Mutating a minibinder against PhoU

The target is the phosphate-specific transport system accessory protein PhoU, from the Terrabacteria group.

Target sequence: MMREGFRKELKDLKASVIAIGHDIVDVTRDAVRALVEGDVELAQRVIDGDSDIDARCLGIEERSLEIIATQFPVARDLRLLHSLAYIAMHFERMADLAVNIAKAARRTAGRQGPQTLYDLIQAQGNLVQRVLQAMLEALEKNDLEMSRKLQDLDEPIDHLFKQFFRELARLQDEEDIEWGSSMVLASRYLERIADHAVDIGERITYMVTGHFASCEDDEA

Starting binder sequence: EDILDLLEEAFKEFKKADDLKEVLKIFKTFLKDLAEELDDDDDDDDKGKEKKSEVSESLEFLEDAKGDDDEDDILKIVQIMMKIIFALNQ

The two are predicted to dock like this:
Amino acid sequence: MMREGFRKELKDLKASVIAIGHDIVDVTRDAVRALVEGDVELAQRVIDGDSDIDARCLGIEERSLEIIATQFPVARDLRLLHSLAYIAMHFERMADLAVNIAKAARRTAGRQGPQTLYDLIQAQGNLVQRVLQAMLEALEKNDLEMSRKLQDLDEPIDHLFKQFFRELARLQDEEDIEWGSSMVLASRYLERIADHAVDIGERITYMVTGHFASCEDDEA
Amino acid sequence: EDILDLLEEAFKEFKKADDLKEVLKIFKTFLKDLAEELDDDDDDDDKGKEKKSEVSESLEFLEDAKGDDDEDDILKIVQIMMKIIFALNQ
């Protein structure tokens, strides 16, 4: 009975992490849209929103430590609290990467590059959105099958990268060097956002089972 | 030919690098491999000298990089790689 307040705090903390995760989906989509459409005002909103996400992620980490220190959780509950703090740390880094995409959007807003490169960035962004949505579903439902699928979503990226590099190699003007460099960085930031989501998927497996995916769970 | 393959591999590794330190390592490896390919051509004409000068200038930049201002230094490294692509197309 007295543990009812503790269970509510765990549920509320997880809901807060999931809410931040939805914001990560939104800012990543907005950053890519700002880049592809040259929308400086949208890019600036992504940049300006970062301090709110940072503060909420720090709040998760502090609240997790507070609960651990006052409630002395063990086993599954300790794994949950530690994992939520870990996930919040990754969300903060993913938000920073989305801000960097938005900064690339500001750098390139006055120029027209090949439409094919914008199409490839959008395609990569769509794949990243699918990874992020799958990661959130796995987190909300403790879905280990969905967590495993995150790595499989990367398969088309090698094909996209070959096309991306081929189009970069066709650039001939020195003014295109700065524009092309910004597109390379944006693609890198998207790749890293997806990598963080995959790492979160591995943490969800640990959170649920007490073990990482490549090992048997001796604690359950 | 082989130079474009080196560039493609460097960009692929660059996209996965975690920090500036890894980016610098990838770029240094690429420049060393590029220098070897340029020496194997043994081309003394003006185009060969221009390509070797670009590599030498790039290596000098790497020795000065501290790894403190990650995004600015990473942007400069990518710009150098794009300049090398531009030089190869000439």
């Amino acid at each position: 009975m007295m543990r009812e307040g503790f269970r509510k705090e765990l549920k509320d903390l997880k809901a807060s992490v999931i809410a931040i995760g939805h914001d990560i989906v939104d800012v990543t989509r907005d950053a890519v849209r700002a880049l592809v459409e040259g929308d400086v005002e949208l890019a600036q909103r992504v940049i300006d929103g970062d301090s709110d996400i940072d503060a909420r992620c720090l709040g998760i980490e502090e609240r997790s430590l507070e609960i651990i220190a006052t409630q002395f959780p063990v086993a599954r509950d300790l794994r949950l609290l530690h994992s939520l703090a870990y996930i919040a740390m990754h969300f903060e880094r993913m938000a920073d990467l989305a801000v960097n995409i938005a900064k690339a959007a500001r750098r390139t807003a006055g120029r027209q590059g090949p439409q094919t490169l914008y199409d490839l960035i959008q395609a990569q962004g769509n794949l990243v959105q699918r990874v992020l949505q799958a990661m959130l579903e796995a987190l909300e439902k403790n879905d280990l099958e969905m967590s495993r699928k995150l790595q499989d979503l990367d398969e088309p990226i090698d094909h996209l990268f070959k096309q991306f590099f081929r189009e970069l190699a066709r650039l001939q003007d020195e003014e295109d060097i700065e524009w092309g460099s910004s597109m390379v960085l944006a693609s890198r930031y998207l790749e890293r956002i997806a990598d963080h989501a995959v790492d979160i998927g591995e943490r969800i497996t640990y959170m649920v089972t007490g073990h990482f995916a490549s090992c048997e769970d001796d604690e359950a | 030919e082989d130079i474009l393959d080196l560039l493609e591999e460097a960009f692929k590794e660059f996209k996965k690098a975690d920090d500036l330190k890894e980016v610098l390592k990838i770029f240094k490896t690429f420049l060393k491999d590029l220098a070897e390919e340029l020496d194997d051509d043994d081309d003394d004409d003006d185009k060969g000298k221009e390509k070797k000068s670009e590599v030498s200038e790039s290596l000098e930049f790497l020795e000065d990089a501290k790894g403190d201002d990650d995004e600015d230094d990473i942007l400069k490294i990518v710009q150098i790689m794009m300049k090398i692509i531009f030089a190869l197309n000439q």

All structures and binding outcomes here are computed predictions, not measurements.

1. Q: Does I74E, in the binder's fourth helix, enhance binding to PhoU? A: Yes, it is predicted to. I74 only grazes target L185 and R188, whereas E74 rests against L185, forms a salt bridge with R188 and hydrogen-bonds to target Y189. A carboxylate probably suits these polar partners better than a hydrocarbon does. This mutant becomes the baseline.

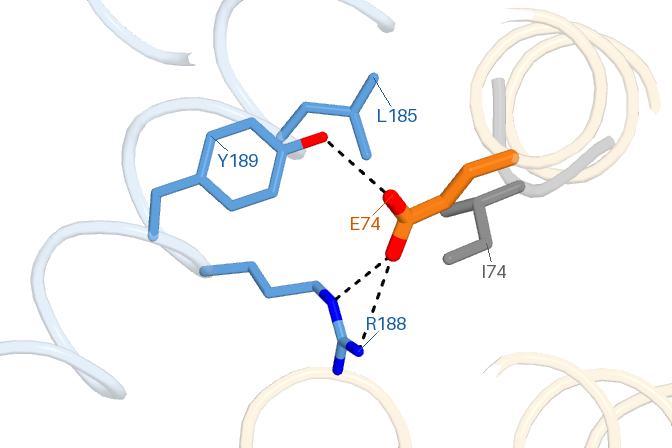
Binder mutation I74E, with the old side chain gray, the new one orange, and target L185, R188 and Y189 blue. Each close-up shows one of several predicted models, with close polar atoms joined by dashes; the text follows the consensus of the predictions, so the two can differ.

2. Q: Should F14H, in the binder's first helix, be avoided? A: Yes, predicted binding drops sharply. F14 lies against target V184 and R188 and makes a backbone hydrogen bond with R188. The mutant cannot be placed reliably on the target, so its contacts are unknown. Histidine's smaller, more polar ring may be a poor substitute beside valine. F14 stays.

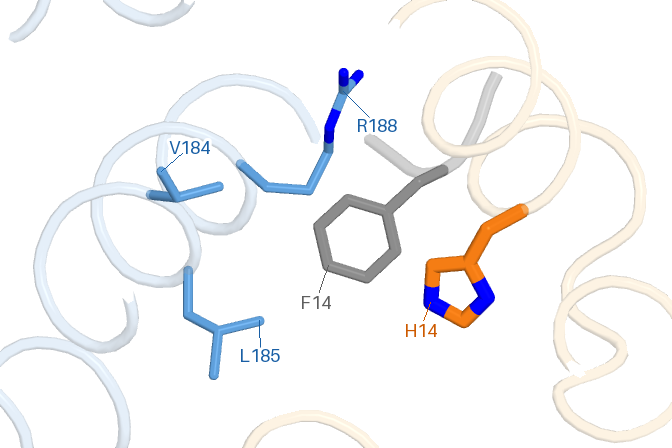
F14H beside target V184, L185 and R188.

3. Q: What verdict would you give E71K, in the fourth helix? A: Neutral; predicted binding is about flat. E71 forms salt bridges with target K103 and R107. K71 instead touches target N100 and brings its positive charge near K103. That looks like a poor trade, so the contacts do not explain the tie. The baseline keeps E71.

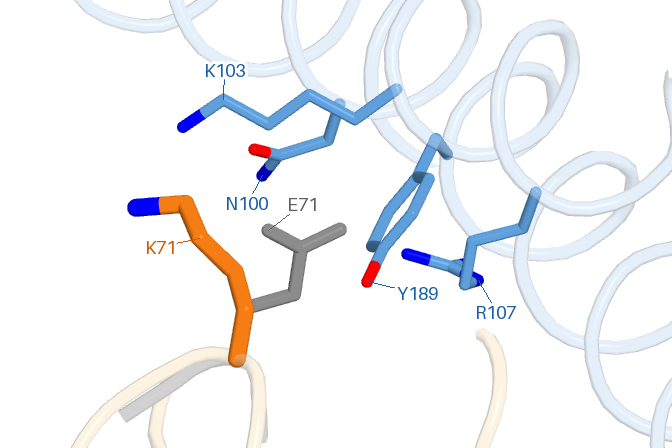
E71K with target N100, K103, R107 and Y189.

4. Q: Pick the word for binding with E8K, in the first helix: stronger or weaker? A: Much weaker, by prediction. E8 leans on target F165, while the mutant yields no dependable bound arrangement. Target K162 is nearby, so charge repulsion is a plausible cause, though only an inference. E8 stays.

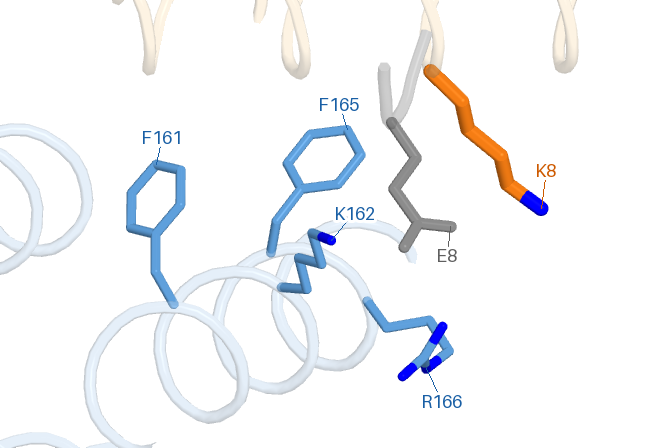
E8K near target F161, K162, F165 and R166.

5. Q: What's the verdict on E74K? A: Unfavourable, with far weaker predicted binding. The mutation removes the carboxylate that pairs with target R188 and hydrogen-bonds to Y189, and no trustworthy complex emerges. Presumably a lysine is repelled by the arginine that attracts the glutamate. The baseline is unchanged.

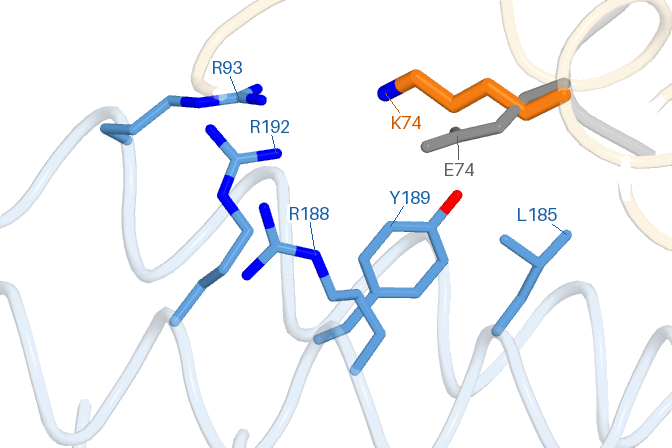
E74K among target R93, L185, R188, Y189 and R192.

6. Q: Does K15I, in the first helix, enhance binding? A: Yes, modelled binding improves. K15 lies against target F161, S187, R188 and E191, hydrogen-bonding to S187. I15 gives up that bond but keeps those neighbours and adds target I157, F164 and V184. This largely hydrophobic pocket seems to prefer a branched hydrocarbon to a charge that is costly to bury. K15I joins I74E in the baseline.

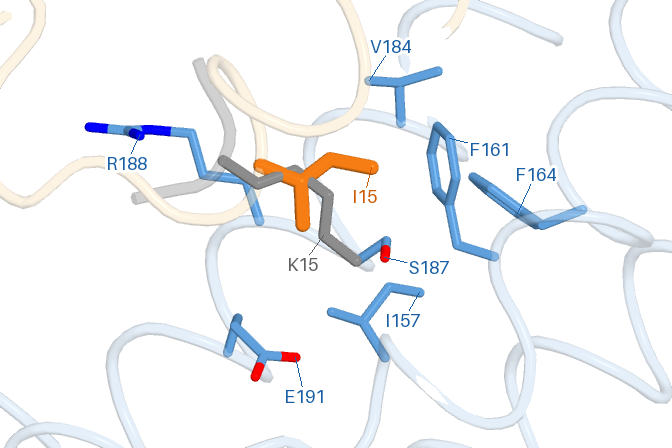
K15I amid target I157, F161, F164, V184, S187, R188 and E191.

7. Q: Should Q79F, in the fourth helix, be avoided? A: Yes, binding is expected to drop. Q79 only brushes target I177, E178 and S181, while F79 settles against I177 and E178. The extra contact brings no benefit, perhaps because the ring keeps water from the charged E178. Q79 stays.

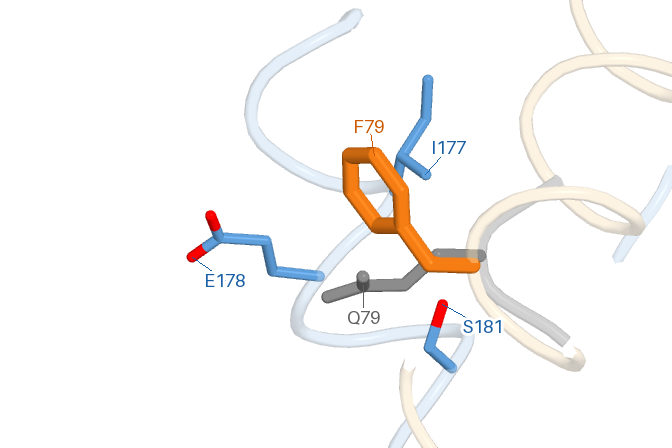
Q79F beside target I177, E178 and S181.

8. Q: What verdict would you give F14W? A: Unfavourable; computed binding falls steeply. Like F14 in the baseline, W14 contacts target V184, L185 and R188, with the backbone hydrogen bond intact. Nearby, binder F11 loses target L168 and binder I15 loses target S187, although binder E74 gains target L185. The larger ring may disturb its neighbours' fit, but these shifts hardly explain so large a loss. F14 stays.

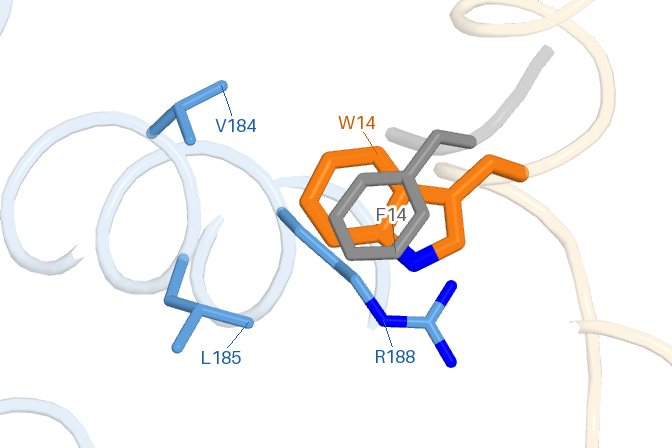
F14W with target V184, L185 and R188.

9. Q: Is binding stronger or weaker with E74L? A: Weaker, in the prediction. In the current baseline, E74 forms salt bridges with target R188 and R192 and a hydrogen bond with Y189. L74 merely skims target L185, R188 and Y189, and a new salt bridge from binder K16 to target E191 apparently cannot compensate. Isoleucine, lysine and leucine all trail glutamate here, suggesting that the carboxylate matters. E74 stays.

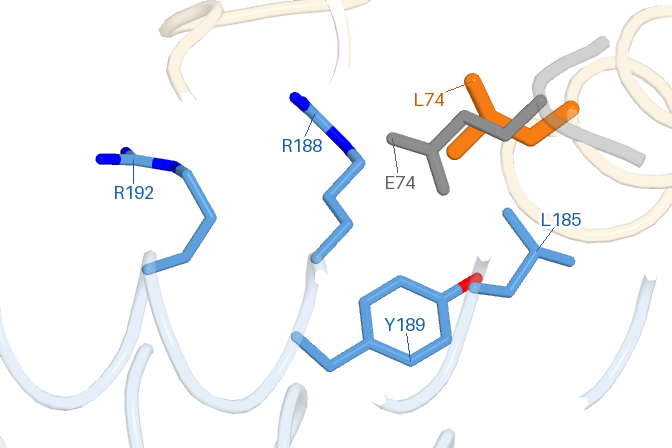
E74L near target L185, R188, Y189 and R192.

10. Q: What's the verdict on Q79E? A: Unfavourable, with weaker modelled binding. Glutamine's glancing contacts give way to a firmer one with target I177. The shape hardly changes, so the cost may come from placing a negative charge near target E178, though no close approach of the charges appears. The mutation is dropped.

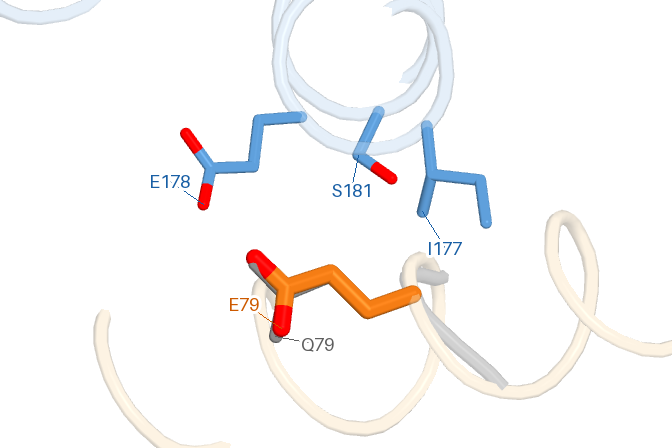
Q79E with target I177, E178 and S181.

11. Q: Does Q79R enhance binding? A: No, it is predicted to reduce it. Where Q79 makes little contact, R79 lies along target E178 and forms a salt bridge with it. Binder D18 also loses its close approach to the like-charged target D195. Both changes look helpful, leaving the loss unexplained: a new salt bridge is no guarantee of improvement. Q79 stays.

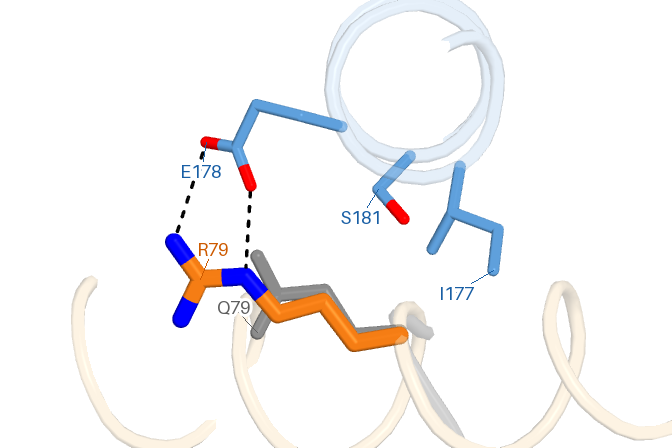
Q79R near target I177, E178 and S181.

12. Q: Should F86Y, near the end of the fourth helix, be avoided? A: Yes, computed binding drops. F86 sits against target loop residues Q172 and D173 and the adjoining E174. Y86 keeps these and adds target I177. The contacts give no clear reason, though the added hydroxyl gains no hydrogen bond to the target and may be costly to shield from water. F86 stays.

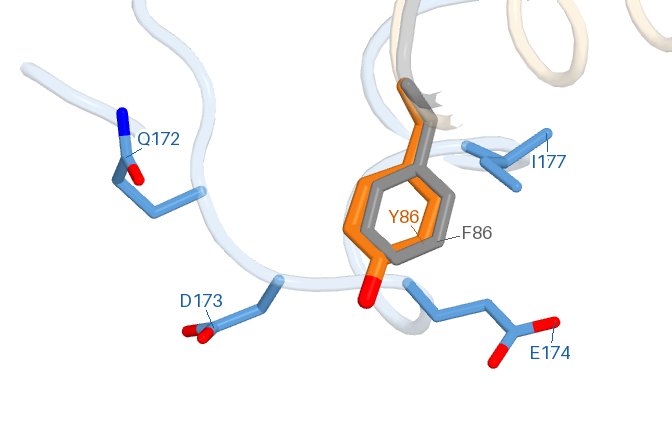
F86Y alongside target Q172, D173, E174 and I177.

13. Q: What verdict would you give I85L, in the fourth helix? A: Favourable; predicted binding goes up. I85 touches target F165 and A169, and L85 keeps both while also reaching L168. The two side chains are isomers, so moving the branch farther from the backbone probably gives a better fit to this hydrophobic helix face. I85L joins K15I/I74E in the baseline.

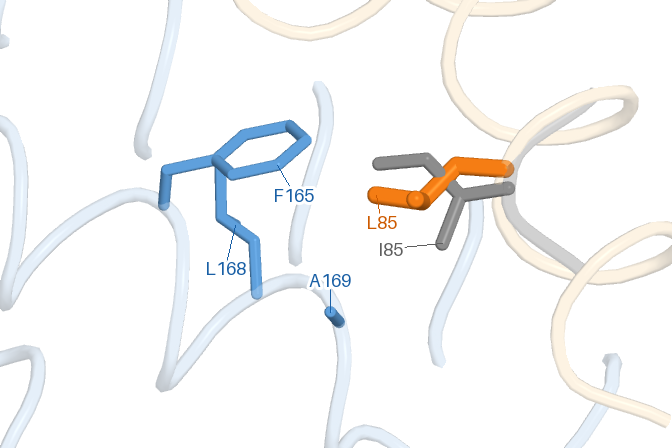
I85L beside target F165, L168 and A169.

14. Q: Which word fits binding with F11N, in the first helix: stronger or weaker? A: Far weaker, as modelled. F11 spans target F161, F165, L168 and V184, while N11 reaches only F161 and F165. Binder F14 and I15 also lose target L185 and I157, respectively, and new contacts from binder L7, Q79 and M81 do not rescue the mutant. A small polar amide probably leaves this hydrophobic patch poorly covered. F11 stays.

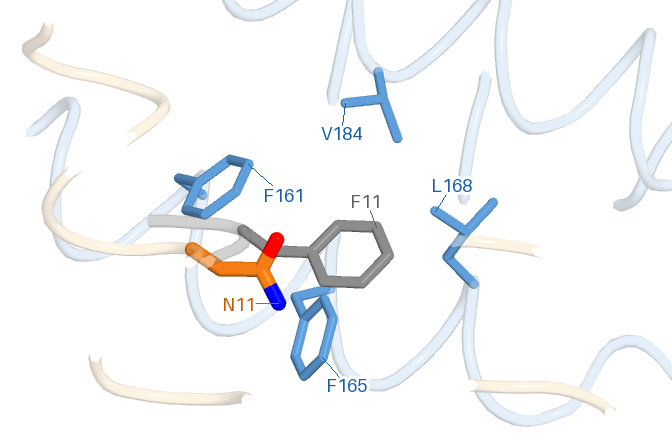
F11N among target F161, F165, L168 and V184.

15. Q: What's the verdict on Q79N? A: Neutral. Predicted binding is essentially unchanged. In the present baseline Q79 hydrogen-bonds to target E178, and the shorter N79 bonds to target S181 instead. Since phenylalanine, glutamate and arginine all fare worse than glutamine, the position seems to prefer an uncharged polar group. The baseline keeps Q79.

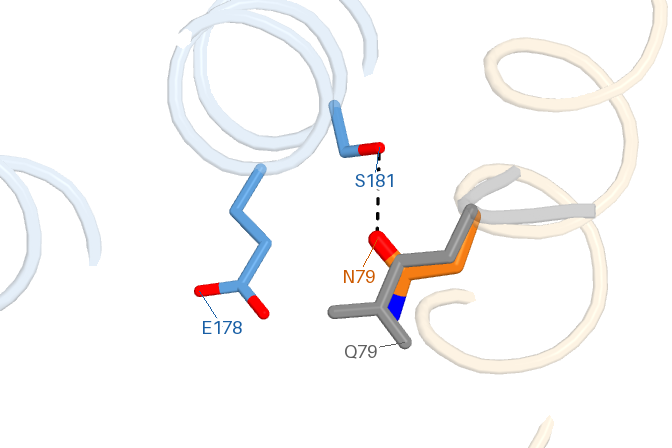
Q79N with target E178 and S181.

16. Q: Does F86V enhance binding? A: No, it is expected to stay about the same. F86 now touches target Q172, D173, E174 and I177. V86 retains only Q172, while binder Q90 gains a hydrogen bond to that residue's backbone, which may offset the lost contact. The ring appears dispensable, but with no gain from replacing it, F86 stays.

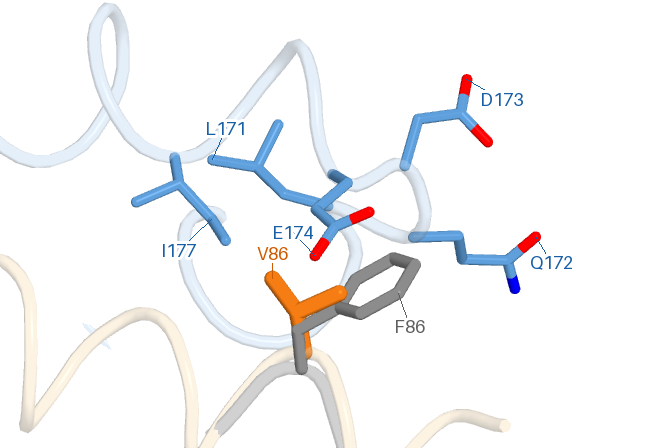
F86V near target L171, Q172, D173, E174 and I177.

17. Q: Should L20Q, in the binder's second helix, be avoided? A: Not necessarily; the prediction is neutral. L20 rests against target R188, whereas Q20 finds no lasting partner on the target. Binder E74 loses its hydrogen bond to target Y189, while binder L4 and L7 gain contact with target F165. These changes may cancel, or each may matter little. The baseline keeps L20.

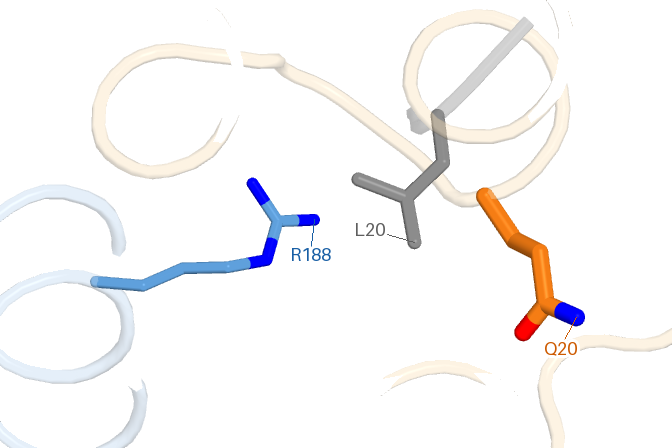
L20Q beside target R188.

The best design overall is K15I/I74E/I85L, predicted to bind far better than the starting binder.

Final binder sequence: EDILDLLEEAFKEFIKADDLKEVLKIFKTFLKDLAEELDDDDDDDDKGKEKKSEVSESLEFLEDAKGDDDEDDELKIVQIMMKILFALNQ

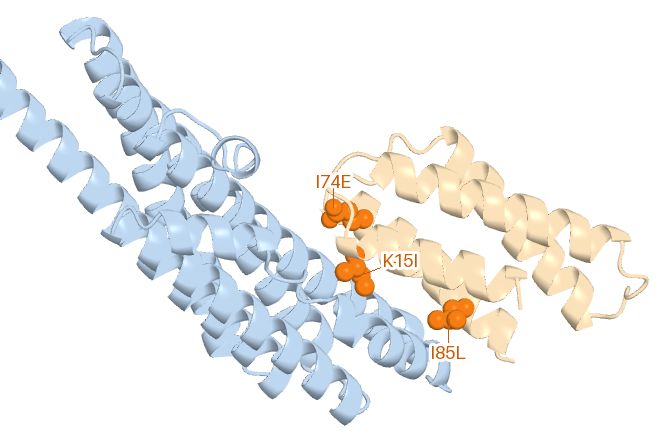
The whole final complex, with the target pale blue, the binder pale orange and the side chains changed by K15I/I74E/I85L as orange spheres.

What does PhoU want from a binder? The predictions favour well-fitted hydrophobic side chains over target F161, F165, L168, V184 and L185. On the binder, that means phenylalanine at 11 and 14, isoleucine at 15 and leucine at 85; V78 and M82 also cover this surface but are untested. Beside that patch, they favour glutamate at binder position 74, facing target R188, R192 and Y189, and at position 8, which pairs with target K162 in the final model. Binder position 79 does best with a neutral amide, while E71K, F86V and L20Q are each tolerated.

The predictions argue against lysine at binder positions 8 and 74, a hydrocarbon at 74, asparagine at 11, histidine or tryptophan at 14, phenylalanine or a charge at 79, and tyrosine at 86. They favour matching shape and chemistry at each site over simply adding contacts.